# Fitting a minibinder to a strand edge and a proline-rich loop

This site poses a mixed chemical problem. A strand offers backbone hydrogen bonds, but its side chains put a charged lysine next to two tyrosines. It runs into a largely nonpolar, proline-rich loop, with an aspartate on a nearby helix. The target is a DUF6876 domain-containing protein from Sporomusaceae, and the binder is a 71-residue miniprotein.

Target sequence: MKPKEEILDVLNNSVCTENYYKVSPIPGFPVITDGVLVLTEAADCYWLLDVIGSYQNNTKLDKNFQVWTLNVNTENNSAVIRGYNDTTLIVTQQIPCTDFPPEEVKLYLIDGVILLPSEY

Starting binder: SLHIIFRLVKDGKKMLMKLGLERFKERLNLEFGIEDVDEDPESEDFKRNVELIKEILEKDGDEVKSIQVQN

Structure prediction before any mutation:
């Protein structure tokens, strides 16, 4: 687990991906960018990708454009994951305990690719 | 640290699968029930285990163009 400041640097300074990475052999599971790979390793958050991936057979989600957020309550180390079609909330999942360092992160899922907003 | 890089093509799109040793072991355990993974990349058991991961990728429709073991 990298310090919060290093994770924030990844989130803010990743711009253009050079490569795409498959992270699961499960059919329909999203691929990720360079920036998301660095984030995932720095924050030890493969579990977050697994949660997002577990919803991708939900027919209410727009396969072309989703927004996923994680918001952490630092008072009790709980969190909420939310999945949106653009601005329309589709998925809410409570996370009882996480050590994810930033209080929030936002990811885009576009045409089967998870990317950072800075990479969009 | 040791990484295994699969260079893949699916539907004309190039992509990578990059597995560190711990993720490699995790995938072998989950998919095949393998508990004792040889960590020596020159061993026949390691090479066989890499081939097992390749087979899963191919079953999902990926064409594996190359496999690289990197420190």
């Amino acid at each position: 687990m990298k310090p919060k400041e290093e994770i924030l640097d990844v989130l803010n300074n990743s711009v253009c991906t050079e490569n795409y990475y498959k992270v699961s052999p499960i059919p329909g599971f999203p691929v990720i960018t360079d920036g998301v790979l660095v984030l995932t390793e720095a924050a030890d958050c493969y579990w977050l990708l697994d949660v997002i991936g577990s919803y991708q057979n939900n027919t209410k989600l727009d396969k072309n454009f989703q927004v996923w957020t994680l918001n952490v309550n630092t008072e009790n180390n709980s969190a909420v994951i939310r999945g949106y079609n653009d601005t329309t909330l589709i998925v809410t999942q409570q996370i009882p305990c996480t050590d994810f360092p930033p209080e929030e992160v936002k990811l885009y899922l576009i045409d089967g690719v998870i990317l950072l907003p800075s990479e969009y | 640290s040791l990484h295994i890089i699969f260079r893949l093509v699916k539907d004309g799109k190039k992509m990578l699968m990059k597995l560190g040793l711990e993720r490699f072991k995790e995938r072998l355990n989950l998919e095949f029930g393998i508990e004792d993974v040889d960590e020596d990349p020159e061993s026949e058991d390691f090479k066989r285990n890499v081939e097992l991961i390749k087979e899963i990728l191919e079953k999902d429709g990926d064409e594996v163009k190359s496999i690289q073991v990197q420190n």

Every structure and ranking here comes from computed predictions of the interface, not from measurement.

## 1. L57Y

L57Y, in the binder's second helix, ranks lower than the starting design. The leucine rests against target K22, whose long hydrocarbon stem makes a reasonable nonpolar partner. With tyrosine, the binder has no reliable placement. The ring may be too bulky, but there are no trustworthy new contacts to check that against.

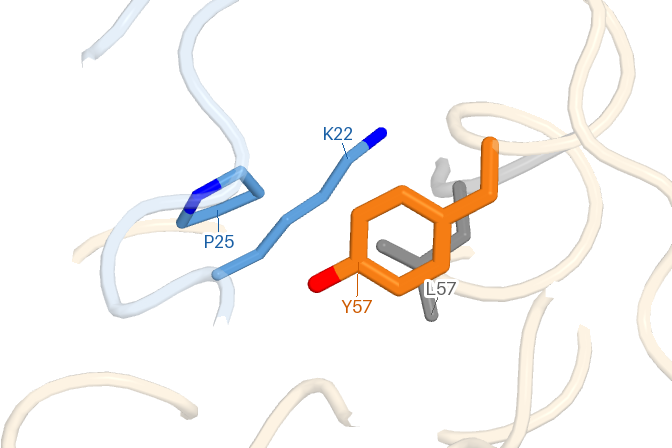
L57Y, with the old side chain in gray, the new one in orange and target K22 and P25 in blue. Only one of the repeated predictions is pictured each time, with dashes for its possible hydrogen bonds; a bond that most other predictions lack is treated as absent in the text.

## 2. L57V

The replacement L57V is computed to be unfavorable relative to the start. Valine is still nonpolar, but it is shorter and less comfortable in a helix. Either property could disturb the packing against target K22, though the modelled complex is too uncertain to say which.

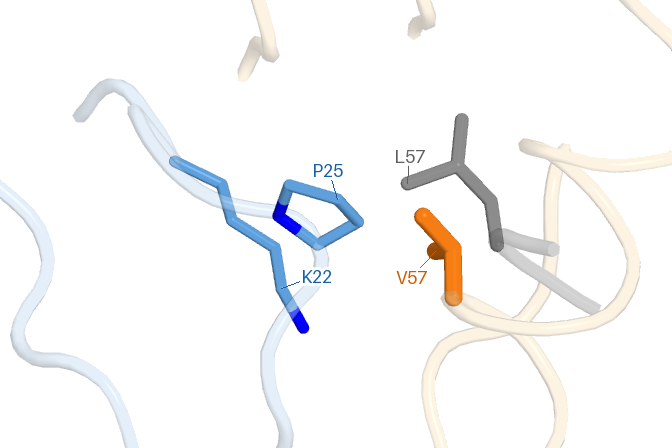
L57V beside target K22 and P25.

## 3. R23F

In the binder's first helix, R23F is expected to hurt. Arginine donates a hydrogen bond to the backbone of target V23 and lies against target Y46. Phenylalanine could in principle meet the tyrosine, but its side chain cannot supply that bond. This may be why the prediction finds no convincing arrangement.

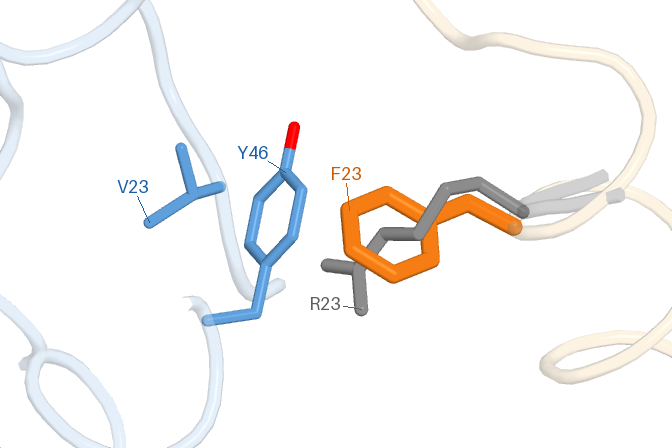
R23F laid onto the earlier design's pose, with target V23 and Y46.

## 4. L57D

L57D is predicted to be damaging, so the start remains the best design so far. An acid near target K22 sounds attractive, yet no dependable complex emerges to show a salt bridge. Aspartate gives up leucine's nonpolar surface and is a poor helix former. In this background, at least, the interface seems to rely on the leucine.

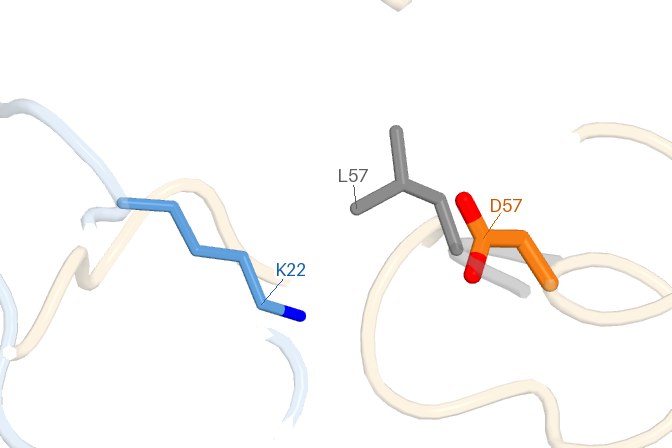
L57D next to target K22.

## 5. L16E

L16E, on the binder's second strand, ranks higher and is carried forward. Leucine touches target N19 and Y21 while its backbone pairs with target Y20 and K22. Glutamate keeps only the backbone bond to K22, but its neighbours gain: binder M15 reaches target Y21, and binder M17 reaches target S24 and P25. The strand may sit better as a whole, although no contact of the glutamate side chain explains the benefit.

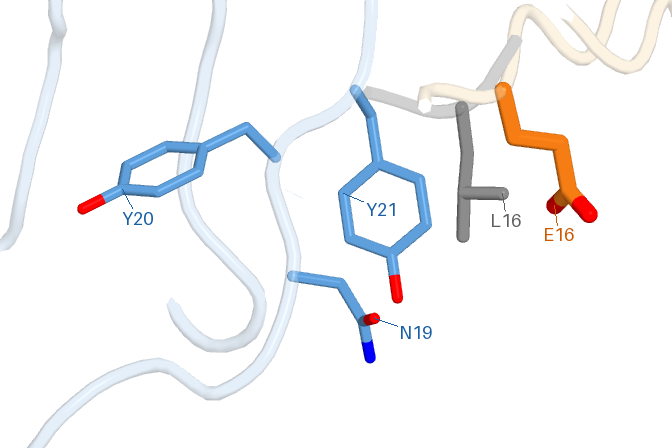
L16E with target N19, Y20 and Y21.

## 6. R23L

Against the new best design so far, R23L ranks lower. Here the arginine forms a salt bridge with target D50, in addition to its contacts with target V23 and Y46. Leucine offers neither a charge nor a side-chain donor, and the binder's position becomes uncertain.

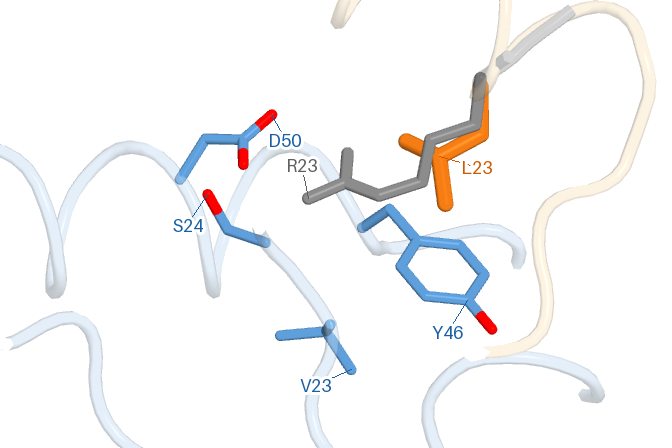
R23L among target V23, S24, Y46 and D50.

## 7. R23N

R23N is computed to be unfavorable. Asparagine can donate hydrogen bonds, but it is short and neutral, and the variant does not dock convincingly. Taken with the phenylalanine and leucine results, this suggests that linking the target's V23 backbone to its D50 takes both reach and positive charge.

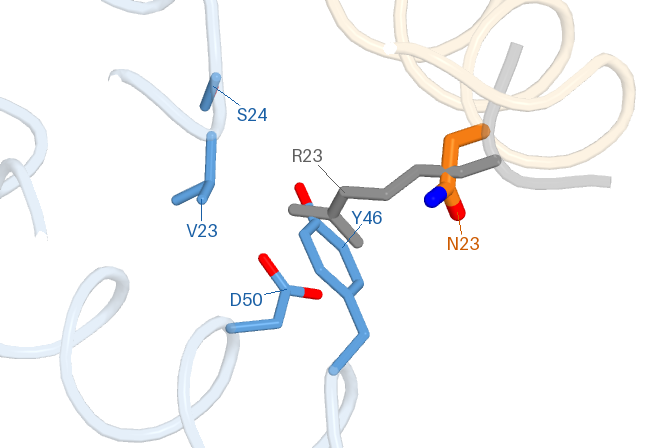
R23N with target V23, S24, Y46 and D50.

## 8. L19I

On the binder's second strand, L19I is predicted to be tolerated, ranking about level, and is not kept. Leucine only grazes target V23, and isoleucine makes no consistent contact. A hydrogen bond from binder R27 to target S24 also disappears, so neither interaction appears to matter much here.

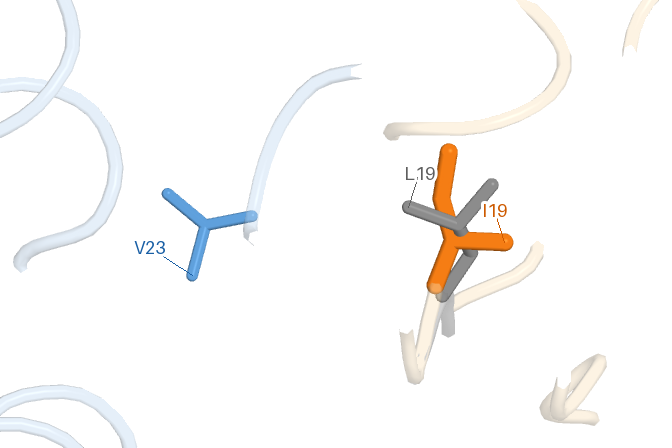
L19I near target V23.

## 9. E16P

E16P is predicted to be severely damaging. The glutamate's backbone is hydrogen bonded to that of target K22, whereas the proline variant has no credible bound arrangement. Proline lacks an amide hydrogen and restricts the backbone's angles, so it probably spoils the pairing between the two strands.

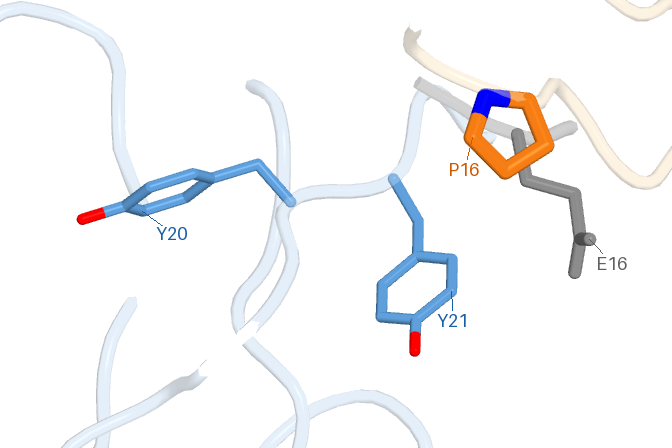
E16P alongside target Y20 and Y21.

## 10. D62Y

D62Y, in the loop after the binder's second helix, ranks far higher and joins L16E in the best design so far. Aspartate forms a salt bridge with target K22, while tyrosine packs against that lysine. Binder D60 loses its own salt bridge to it as well.

A likely reading is that covering the lysine's stem is worth more than pairing its charge. Exposed salt bridges often contribute little, because water already solvates both partners well.

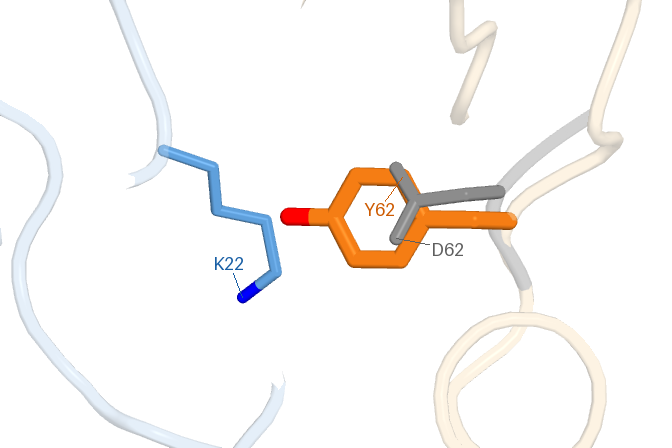
D62Y beside target K22.

## 11. D60V

In the binder's second helix, D60V is expected to hurt badly. The aspartate now simply leans on target P27, a contact that valine might seem able to make, yet the complex can no longer be placed reliably. The old contact does not explain so large a drop. Valine's branching close to the backbone may suit this end of the helix poorly.

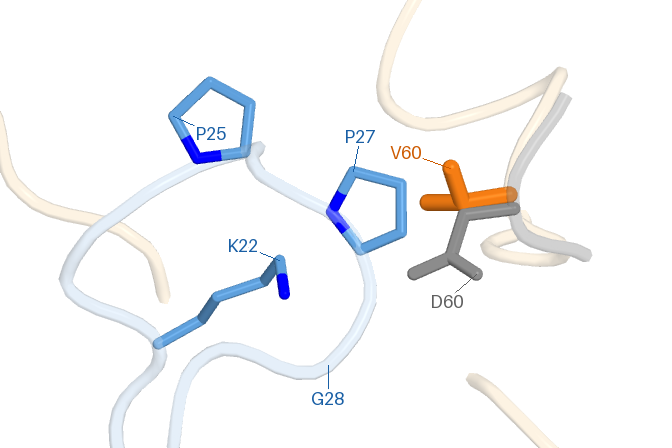
D60V with target K22, P25, P27 and G28.

## 12. M17F

M17F, on the binder's second strand, ranks far lower. Methionine lies across target K22, S24 and P25, where the strand turns into the loop. Its flexible chain can presumably follow that contour in a way that a rigid ring cannot, and the phenylalanine variant yields no well-defined complex.

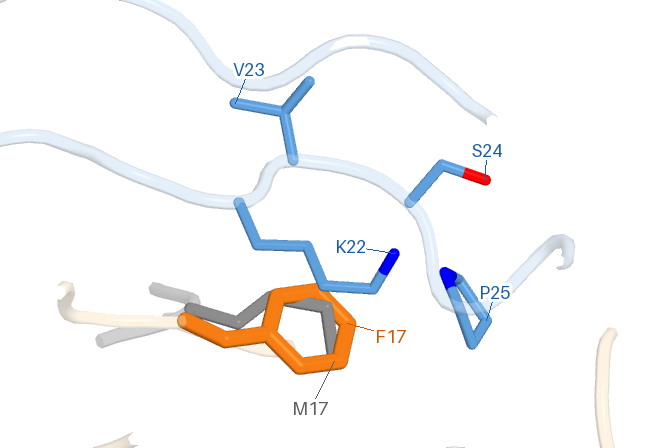
M17F against target K22, V23, S24 and P25.

## 13. M17L

M17L is computed to be strongly unfavorable. Leucine retains the contacts with target K22, S24 and P25 and even adds target V23, so lost partners cannot account for the result. Since both a ring and a branched chain fare badly, methionine's slender shape may be what counts. Touching more residues need not mean fitting them better.

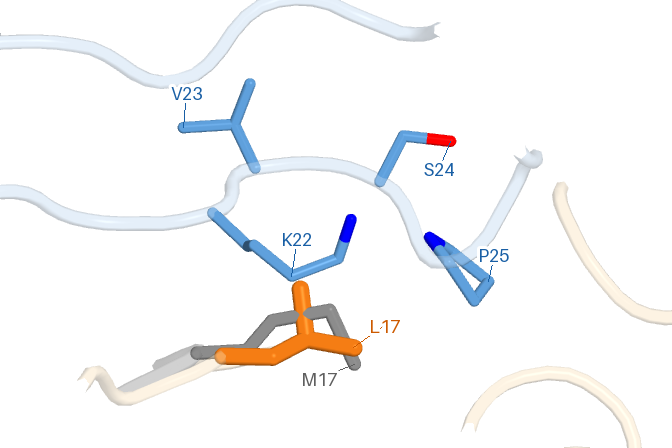
M17L against target K22, V23, S24 and P25.

## 14. E26K

The charge reversal E26K, in the binder's first helix, ranks lower. It turns a close approach of like charges into a salt bridge with target D50, which looks helpful in isolation. Elsewhere, binder M17 gains target V23 and binder E16 loses its packing with target Y21. The strand may shift, but these contacts give no clear cause.

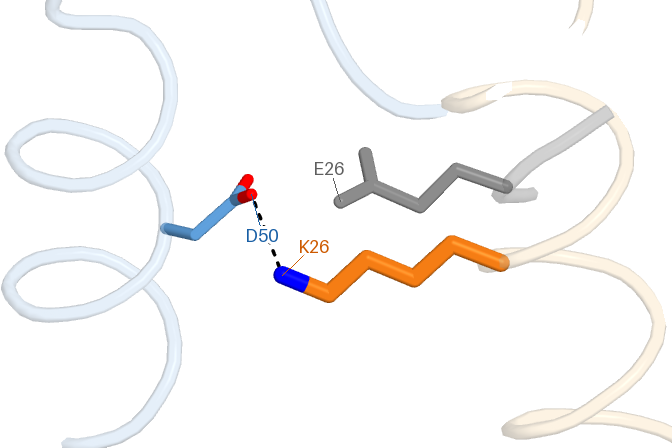
E26K near target D50.

## 15. M15I

M15I, on the binder's second strand, is predicted to be advantageous and is kept. Isoleucine preserves methionine's contacts with target Y21, K22 and V31 and adds target Y20. That tyrosine also gains packing from binder K13 and a backbone bond with binder E16, while binder D60 bonds to the backbone of target G28. Isoleucine favors strand geometry, so it plausibly steadies the pairing while covering this nonpolar patch.

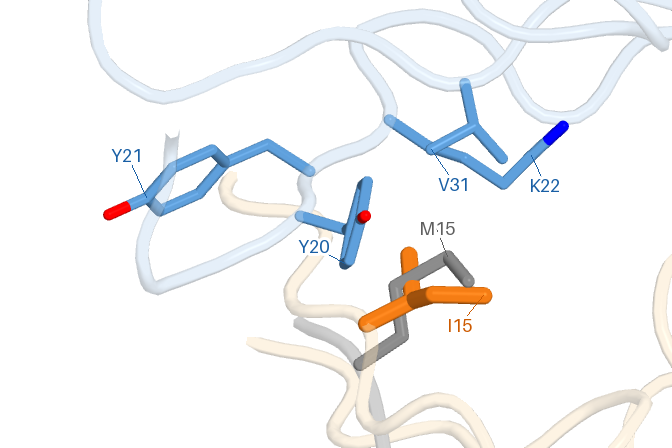
M15I among target Y20, Y21, K22 and V31.

## 16. E16L

E16L, which restores the starting residue, is expected to hurt. Both residues pair with the backbone of target Y20 and K22 and touch target Y21, and the variant adds a contact between binder R27 and target I26. The contacts leave the preference unexplained, but glutamate now outranks leucine in two backgrounds, and it stays.

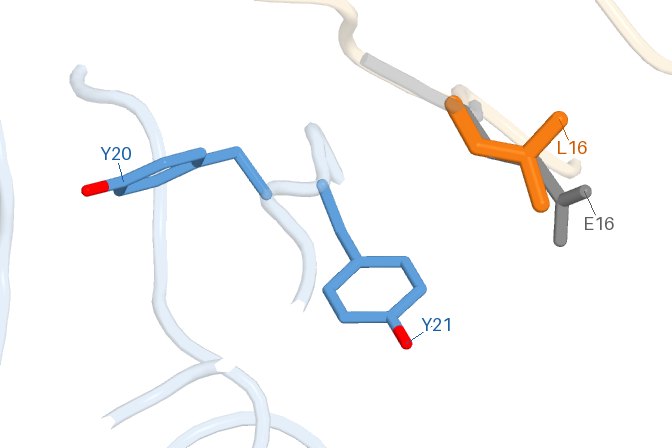
E16L alongside target Y20 and Y21.

## 17. R27T

In the binder's first helix, R27T is computed to be favorable and enters the best design so far. Arginine hydrogen bonds to target S24, lies against target S24 and P25, and forms a salt bridge with target D50. Threonine instead sits against target P25 and I26.

Binder L19 now meets target P25, binder E31 meets target P27, and binder Y62 hydrogen bonds to target K22. Binder R23 leaves target Y46, and binder E26 is no longer close to target D50. The smaller residue probably lets the helix settle against the loop while easing that repulsion.

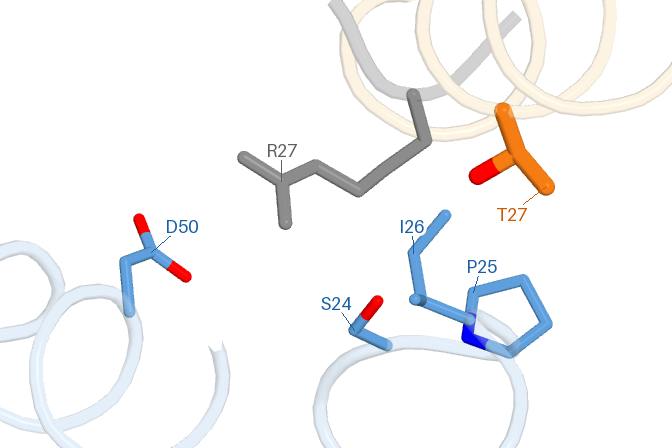
R27T with target S24, P25, I26 and D50.

## 18. L57S

L57S ranks about the same as the best design so far and is not adopted. Leucine contacts target K22 and P25, whereas serine only brushes the proline. Binder D60 regains its salt bridge to target K22, but binder M17 loses target S24, binder T27 loses target I26, and binder Y62 loses its hydrogen bond.

The improved interface may depend less on this leucine than the start does. However, serine is untested in the starting design, so residue and background cannot be separated.

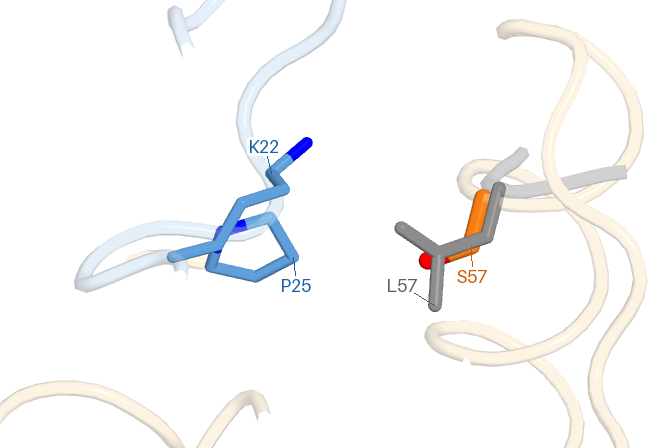
L57S beside target K22 and P25.

## What this target wants from a binder

The best design overall is M15I/L16E/R27T/D62Y. It ranks far higher than the start, and its interface is predicted with confidence.

Final sequence: SLHIIFRLVKDGKKIEMKLGLERFKETLNLEFGIEDVDEDPESEDFKRNVELIKEILEKDGYEVKSIQVQN

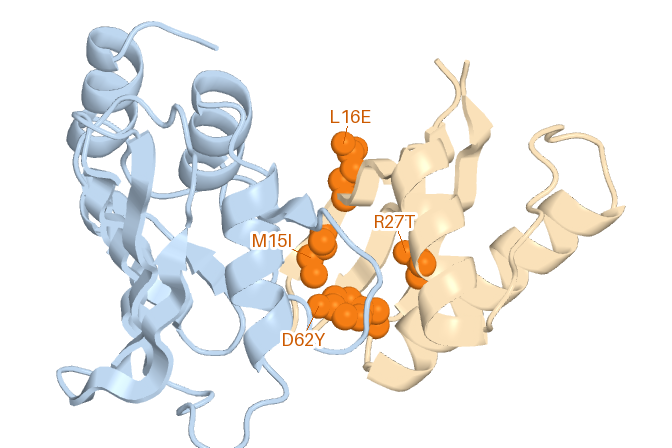
The final complex, with the target in pale blue, the binder in pale orange and the side chains that differ from the start as orange spheres.

The predictions favor a binder strand paired with the backbone of target Y20 and K22. That strand does best with isoleucine at 15 against the target's tyrosines and V31, glutamate at 16, and flexible methionine at 17. Target K22 is better served by tyrosine at binder position 62 than by aspartate.

Around the target's P25, I26 and P27, the models favor close packing from both binder helices, through T27, L30, E31, I53, I56, L57 and D60, with compact threonine preferred to arginine at 27. The polar anchors to retain are binder R23, which reaches target D50 and the target V23 backbone, and binder D60, which bonds to the target G28 backbone.

On the binder, the predictions argue most strongly against proline at 16, phenylalanine or leucine at 17, and valine at 60. They also disfavor neutral replacements at 23, lysine at 26 despite its salt bridge, and, at least in the starting background, tyrosine, valine or aspartate at 57.